Mutating a nanobody against a DUF3081 domain-containing protein

The target, a DUF3081 domain-containing protein from Brumimicrobium: MKQDSKKQTELLKSIENFIITSNLTFRVEDDKGDYLFYLTSKSGLPFTFDVCDGYVEFYGDKSHDLINYYDSDFIEKTLKMIQSYLE

The starting nanobody, numbered sequentially along its chain: QVQLVESGGGSVQAGGSLRLSCAASGSILSFYAVGWFRQAPGKEREGVAALFRRFGTEYYADSVKGRFTVSLDNAKNTVYLQMNSLKPEDTALYYCAANSDRYWISTGEEFFDYWGQGTQVTVSA

Backbone model:
């Protein structure tokens, strides 16, 4: 398994755990090894993020953010970004 | 078409252990979430523990963390709930539940499509 595949798997599990333990409902679609997540903020605004090979990309109303897996804290950064879009 | 049947309920003294079983009549591999809910007298049904198979997450309610373990035996087509260090507040009707939708991930009971009849667990002081 490629190192980015292992990091992607670890991140996906961390995202699932965060969302479930936060009592959220999310939808996830997979396409060619990418995972597109659909969530709604507490105010009702939708946002999505795409867990790709080597990076995460956020598609929110405010910005278009990207987090690379080679950042040593990429899981923490991703979870904080999800949190920021939820609020 | 798929039926879930719980067993293993009963009466036990506080500090004791029980293992609940949930046998599925169809393939358990078709479920993306399988788990346990409980309803105590006069209370709303609550999620207790679940396996989310999409990415391998185990969920536990705060009240049962460290005491309960959910597991799956594919060969026996069965989901288990191992309950240790039982307390009187664990007294409830316990339900097995499952969801086959690969796209939704939720702990809300409204997202679980299949339910068992329930098995009673009673913990005396």
């Amino acid at each position: 398994m490629k190192q980015d595949s292992k990091k992607q798997t670890e991140l996906l599990k961390s995202i699932e755990n965060f969302i479930i333990t936060s009592n959220l409902t999310f939808r996830v679609e997979d396409d060619k090894g990418d995972y597109l997540f659909y969530l709604t903020s507490k105010s009702g605004l939708p946002f999505t993020f795409d867990v790709c090979d080597g990076y995460v990309e956020f598609y929110g109303d405010k910005s278009h953010d990207l987090i690379n897996y080679y950042d040593s804290d990429f899981i923490e950064k991703t979870l904080k970004m999800i949190q920021s879009y939820l609020e | 078409q798929v039926q879930l049947v719980e067993s293993g309920g009963g009466s036990v003294q506080a500090g004791g252990s029980l293992r609940l079983s949930c046998a599925a009549s169809g393939s358990i591999l078709s479920f993306y979430a399988v788990g346990w809910f409980r309803q105590a007298p006069g209370k709303e049904r609550e999620g207790v523990a679940a396996l989310f198979r999409r990415f391998g997450t185990e969920y536990y309610a705060d009240s049962v963390k460290g005491r309960f373990t959910v597991s799956l035996d594919n060969a026996k087509n069965t989901v288990y709930l191992q309950m240790n260090s039982l307390k009187p507040e664990d007294t409830a009707l316990y339900y097995c539940a499952a969801n086959s939708d690969r796209y939704w991930i939720s702990t809300g009971e409204e997202f679980f499509d299949y339910w068992g009849q329930g098995t009673q667990v009673t913990v005396s002081a």

All structures and outcomes here were predicted by computer, not measured.

1. The first candidate was R54I+S106L. In the binder's CDR2, R54 formed a salt bridge with target D30 and hydrogen-bonded to the V28 backbone, while CDR3's S106 hydrogen-bonded to target T25. The prediction was that this variant may well bind far less tightly than its parent, the starting design, which was kept. No reliable complex emerged, possibly because hydrophobic side chains could not replace those polar contacts.

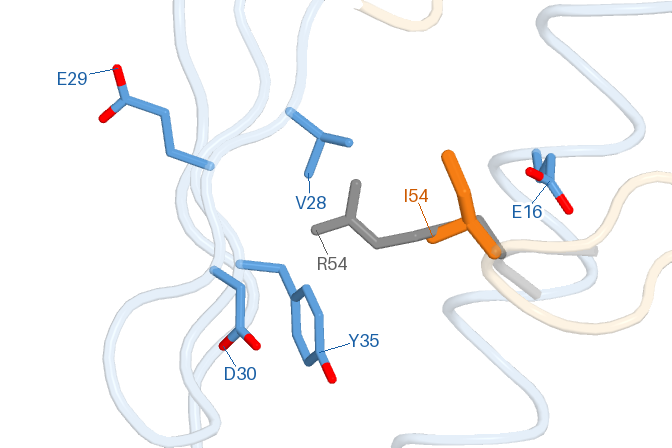
R54I beside target V28, D30 and Y35, with the old side chain gray, the new one orange and target residues blue. In every panel, a dashed line is a polar contact in that particular model; the description keeps to bonds found in a majority of the models.

2. F55H+Y103F changed two binder aromatics: F55 lay against target L12, E16, V28, Y35 and F37, and Y103 against target R27 and E29. Judged against the parent, the modelled hold was far looser, and the pair was dropped. The binder could not be placed with confidence, and either mutation might have been responsible.

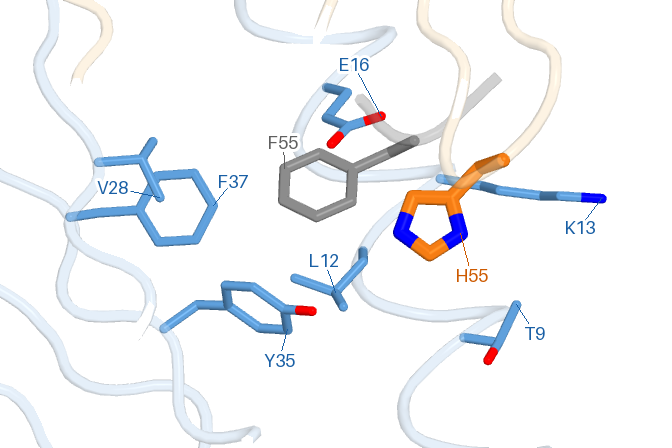
F55H among target L12, E16, V28, Y35 and F37.

3. I105T+T107R altered CDR3, where I105 touched target E16, F26 and V28, and T107 touched target I20. Predicted recognition of the target was far poorer, so the parent stayed. No dependable pose was found. Polar threonine may have suited the largely hydrophobic site badly, though its effect was not isolated.

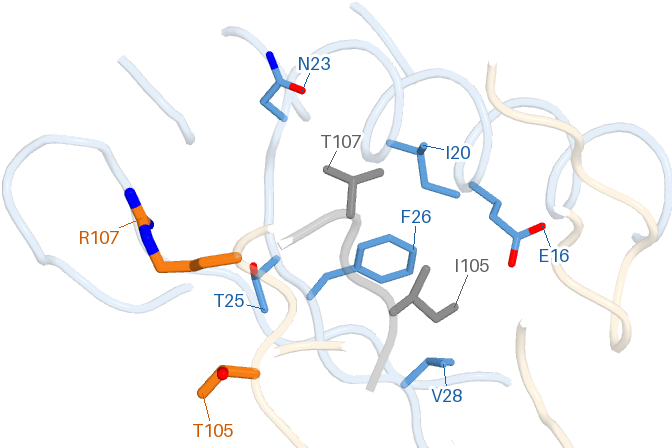
I105T+T107R laid onto the parent's pose, near target I20, F26 and V28.

4. F55H by itself replaced the ring lying between target helix residue L12 and strand residues V28, Y35 and F37. Taken alone, it was predicted to bind far less tightly and was discarded. Again there was no convincing complex, suggesting that this hydrophobic patch needed more than the smaller, more polar histidine offered.

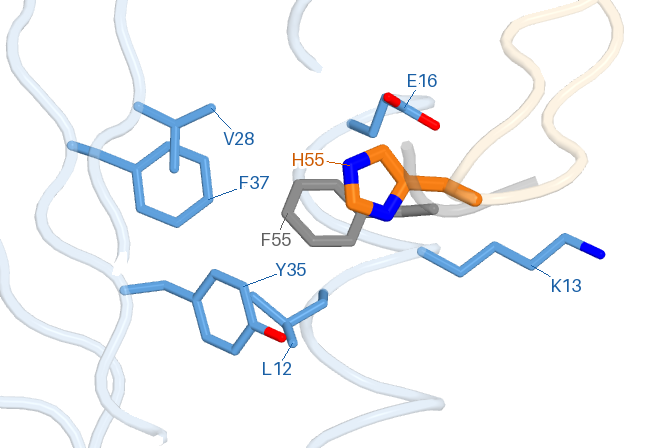
F55H laid onto the parent's pose, near target L12, V28, Y35 and F37.

5. G108K added a side chain at a CDR3 position with no steady target contact. The computed hold was firmer, and this candidate became the parent. The lysine only grazed target N23 and T25, which hardly explained the gain. Replacing flexible glycine may have steadied the loop.

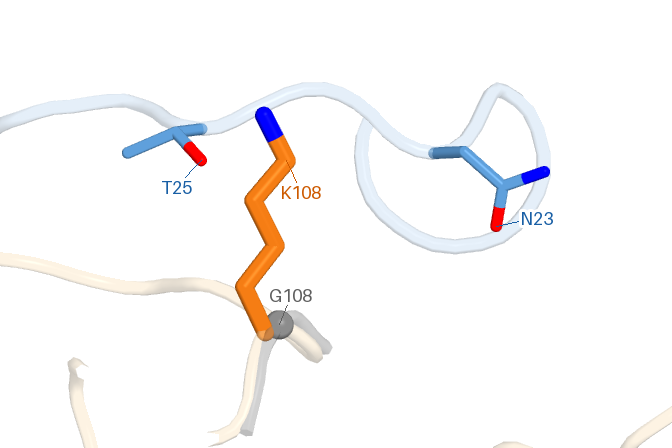
G108K near target N23 and T25.

6. Next came I105V+F111Y. Binder I105 now touched target I20 and F26, pairing backbones with the latter, and binder F111 rested on target T25. Predicted recognition was better, and both mutations were carried forward. The new residues kept the same partners, while binder F55 lost target V28, so the contacts did not explain the improvement.

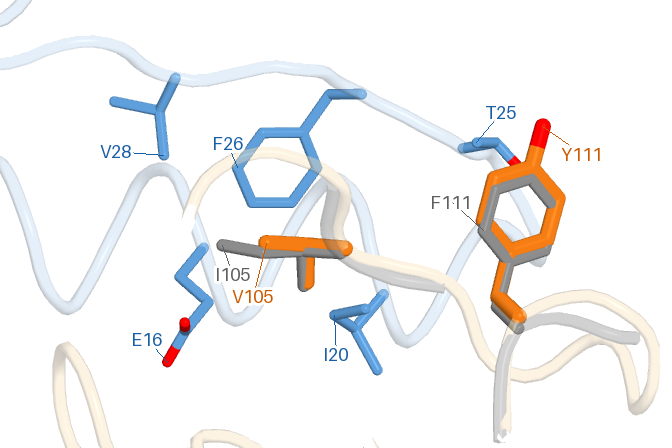
I105V+F111Y near target I20, T25 and F26.

7. Y59Q replaced a CDR2 ring that leaned on target I20. The variant was expected to bind less tightly than the parent and was set aside. Glutamine still reached I20, but binder V105 and T107 no longer did. The broad ring perhaps helped organize the packing around this hydrophobic helix residue.

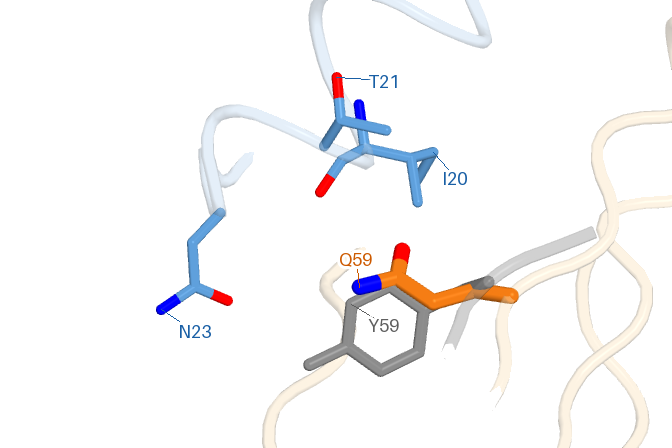
Y59Q near target I20, T21 and N23.

8. K108S shortened the binder lysine that brushed target T25. The modelled hold was neither appreciably firmer nor looser, and the parent kept K108. Serine made no lasting contact, suggesting that the earlier gain owed more to removing glycine than to adding charge.

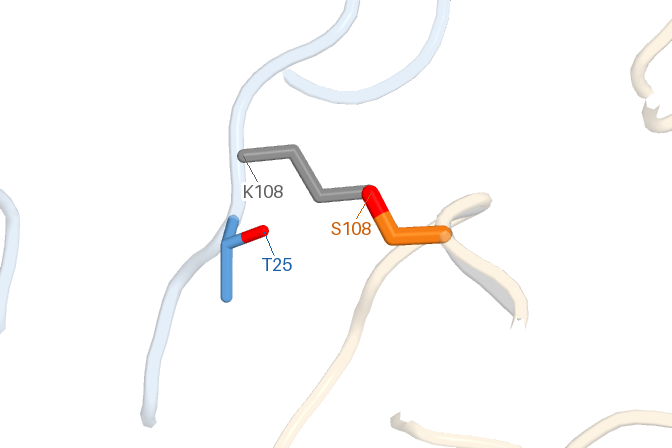
K108S near target T25.

9. Y103N+S106A removed the binder ring lying on target R27 and E29 and the hydroxyl bonded to target T25. Computed recognition was far poorer, and neither mutation was kept. N103 retained target R27 and a backbone bond to V28 but lost E29, while A106 touched T25 without a hydrogen bond. Shortening both side chains may have left this part of CDR3 poorly supported.

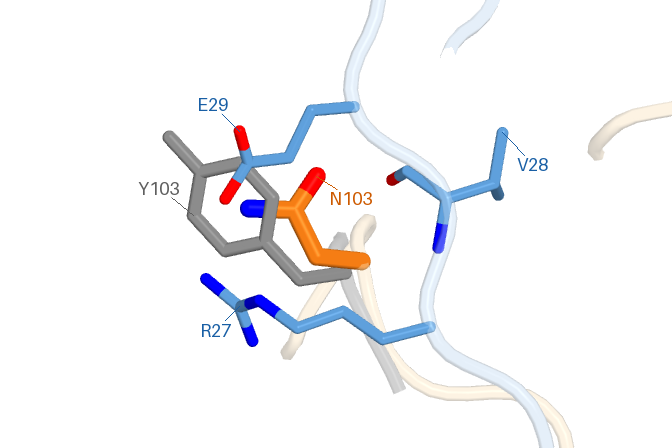
Y103N near target R27, V28 and E29.

10. R54Y+V105L changed the binder arginine paired with target D30 and the valine touching target I20 and F26. Binding was predicted to be far less tight, leaving the parent in place. Y54 lay against target V28 and Y35 with no salt bridge, L105 lost target I20, and binder Y103 lost its backbone bond to V28. Either the missing charge or leucine's different shape could have been the cause.

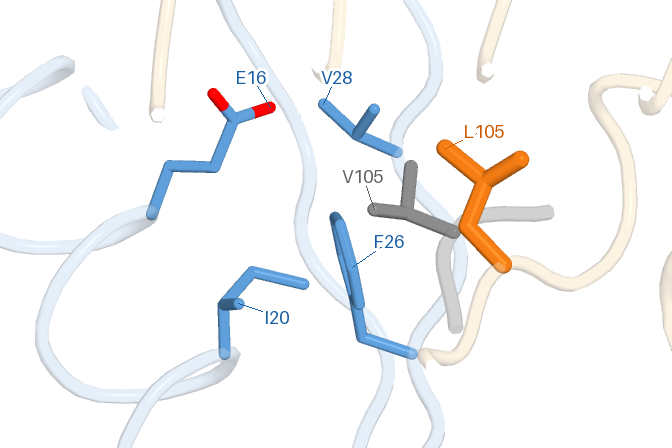
V105L near target E16, I20, F26 and V28.

11. Y103K+T107R put positive charges where binder Y103 met target R27, E29 and the V28 backbone, and binder T107 met target I20. Judged against the parent, the predicted hold was firmer, and both were adopted. K103 kept only R27, whereas R107 touched target I20 and N23 and hydrogen-bonded to the I20 backbone. In CDR1, Y32 gained a hydrogen bond to target E16 and contact with F26. These additions probably outweighed the losses, which included binder S106's hydrogen bond. Arginine at 107 was thus tolerated here, casting more suspicion on I105T in candidate 3.

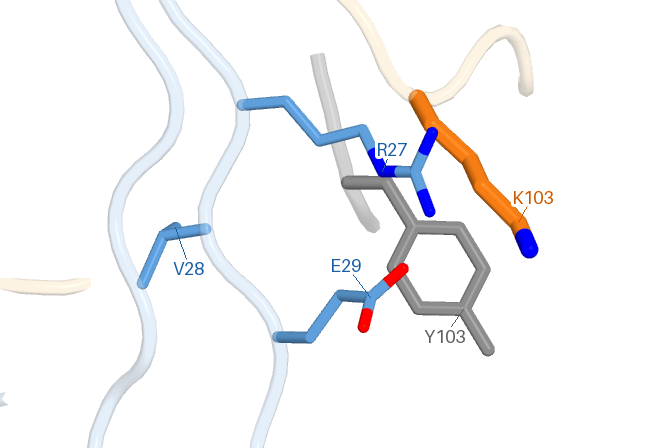
Y103K near target R27, V28 and E29.

12. S106V+K108S changed binder residues that by now rested on target T25 and N23, respectively. Modelled recognition was far poorer, and the parent was retained. No reliable pose emerged. Branched valine may have crowded T25, although K108S, harmless earlier, could have mattered now that the lysine had a closer contact.

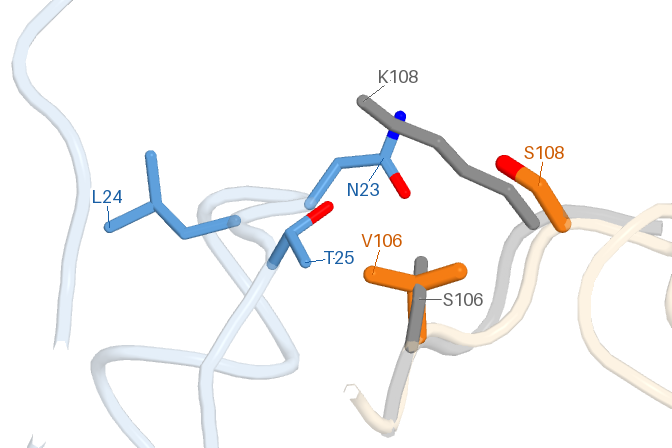
S106V+K108S near target N23, L24 and T25.

13. F52S+G56S altered CDR2, where F52 touched target I20 and the G56 backbone hydrogen-bonded to target K13 and E16. The variant was expected to bind far less tightly and was dropped. S52 hydrogen-bonded to E16, but S56 only skimmed that residue, and binder Y32 lost target E16 and F26. Both the ring's packing and glycine's backbone freedom may have mattered.

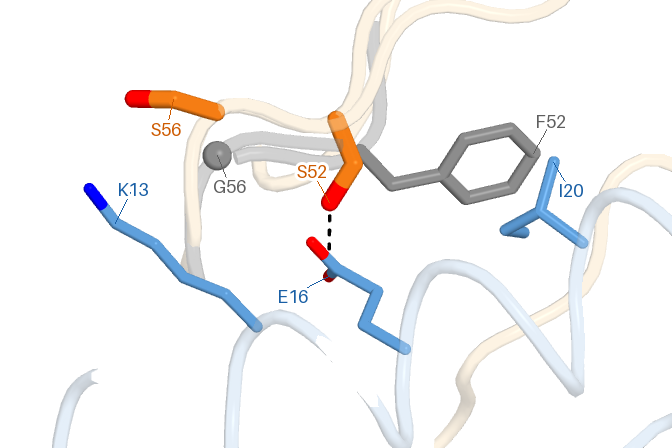
F52S+G56S near target K13, E16 and I20.

14. R54S+Y111L replaced the binder's salt-bridge partner for target D30 and its ring on target T25. The computed hold was looser, so the parent stood. Leucine still met T25, but serine did not reach D30, and binder Y32 again lost target E16 and F26. The missing charge pair was a plausible, unproven cause.

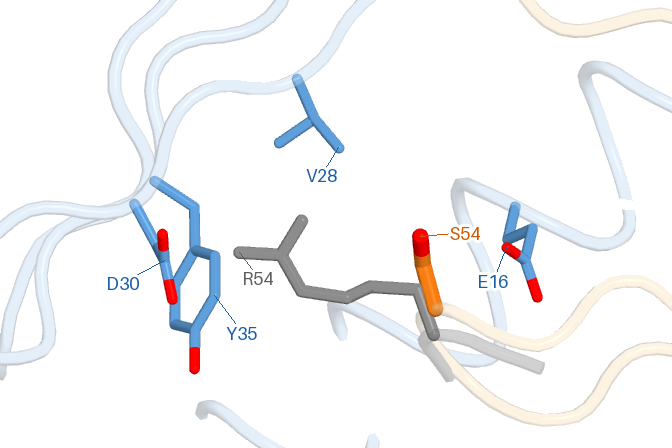
R54S near target E16, V28, D30 and Y35.

15. S106L alone enlarged the small binder residue sitting against target T25. Predicted recognition was far poorer, and serine stayed. No trustworthy complex was obtained, perhaps because leucine lacked room. This mutation might therefore have sufficed to cause the loss in candidate 1.

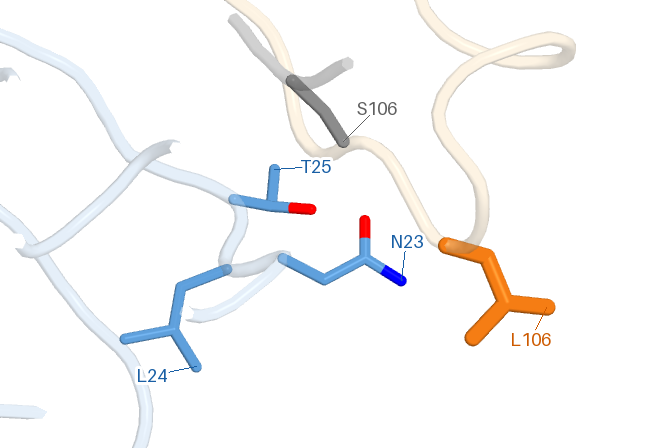
S106L laid onto the parent's pose, near target N23, L24 and T25.

16. Y32D+F52V removed two binder rings: Y32 hydrogen-bonded to target E16 and touched F26 and V28, while F52 touched target I20. The variant was predicted to bind less tightly and was not kept. V52 contacted target E16 and I20, but D32 found no steady partner. Aspartate was probably too short and may have been repelled by E16.

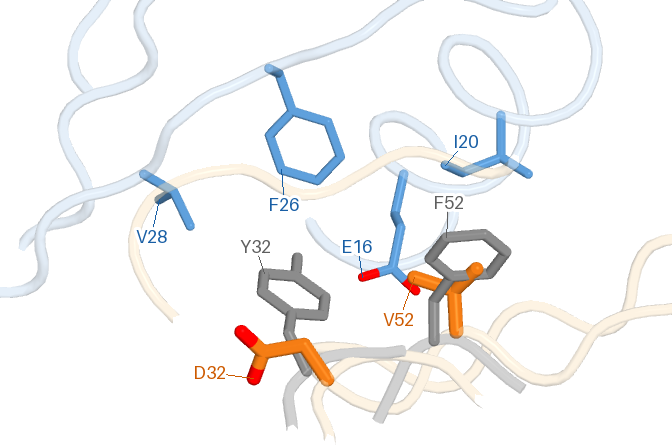
Y32D+F52V near target E16, I20, F26 and V28.

The best design was candidate 11, carrying Y103K+I105V+T107R+G108K+F111Y, with a confidently modelled interface and far better predicted binding than the start: QVQLVESGGGSVQAGGSLRLSCAASGSILSFYAVGWFRQAPGKEREGVAALFRRFGTEYYADSVKGRFTVSLDNAKNTVYLQMNSLKPEDTALYYCAANSDRKWVSRKEEYFDYWGQGTQVTVSA

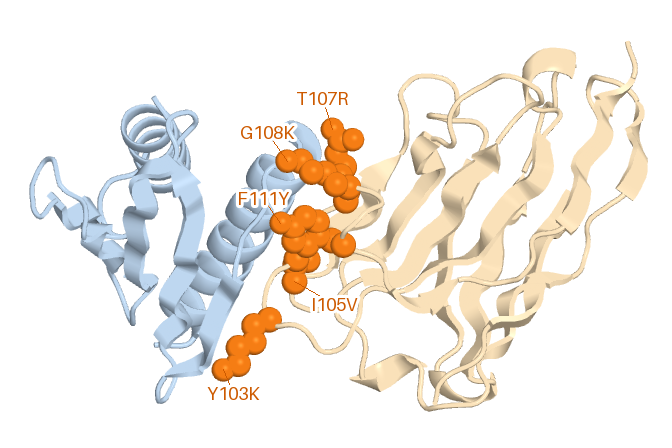
The final complex, with the target pale blue, the binder pale orange and the mutated side chains as orange spheres.

Overall, the predictions favored a binder that covered both the target's helix and its neighboring strand. In CDR2, they favored hydrophobic F55 against target L12, V28, Y35 and F37, aromatic F52 and Y59 on target I20, G56 and T57 hydrogen-bonding to the helix, and positive R54 opposite target D30. CDR1's Y32 supplied a ring and a hydrogen bond to target E16.

In CDR3, the favored design had the never-mutated W104 across target T25 to R27, compact hydrophobic V105 pairing backbones with target F26, small S106 and aromatic Y111 on target T25, and long R107 reaching the target's I20 backbone. Lysine was accommodated at binder position 103 and preferred to glycine at 108. Single mutations argued against histidine at 55, glutamine at 59 and leucine at 106. The preferences at 32, 52, 54, 56, 103, 105, 107 and 111 rested on paired mutations and were less certain.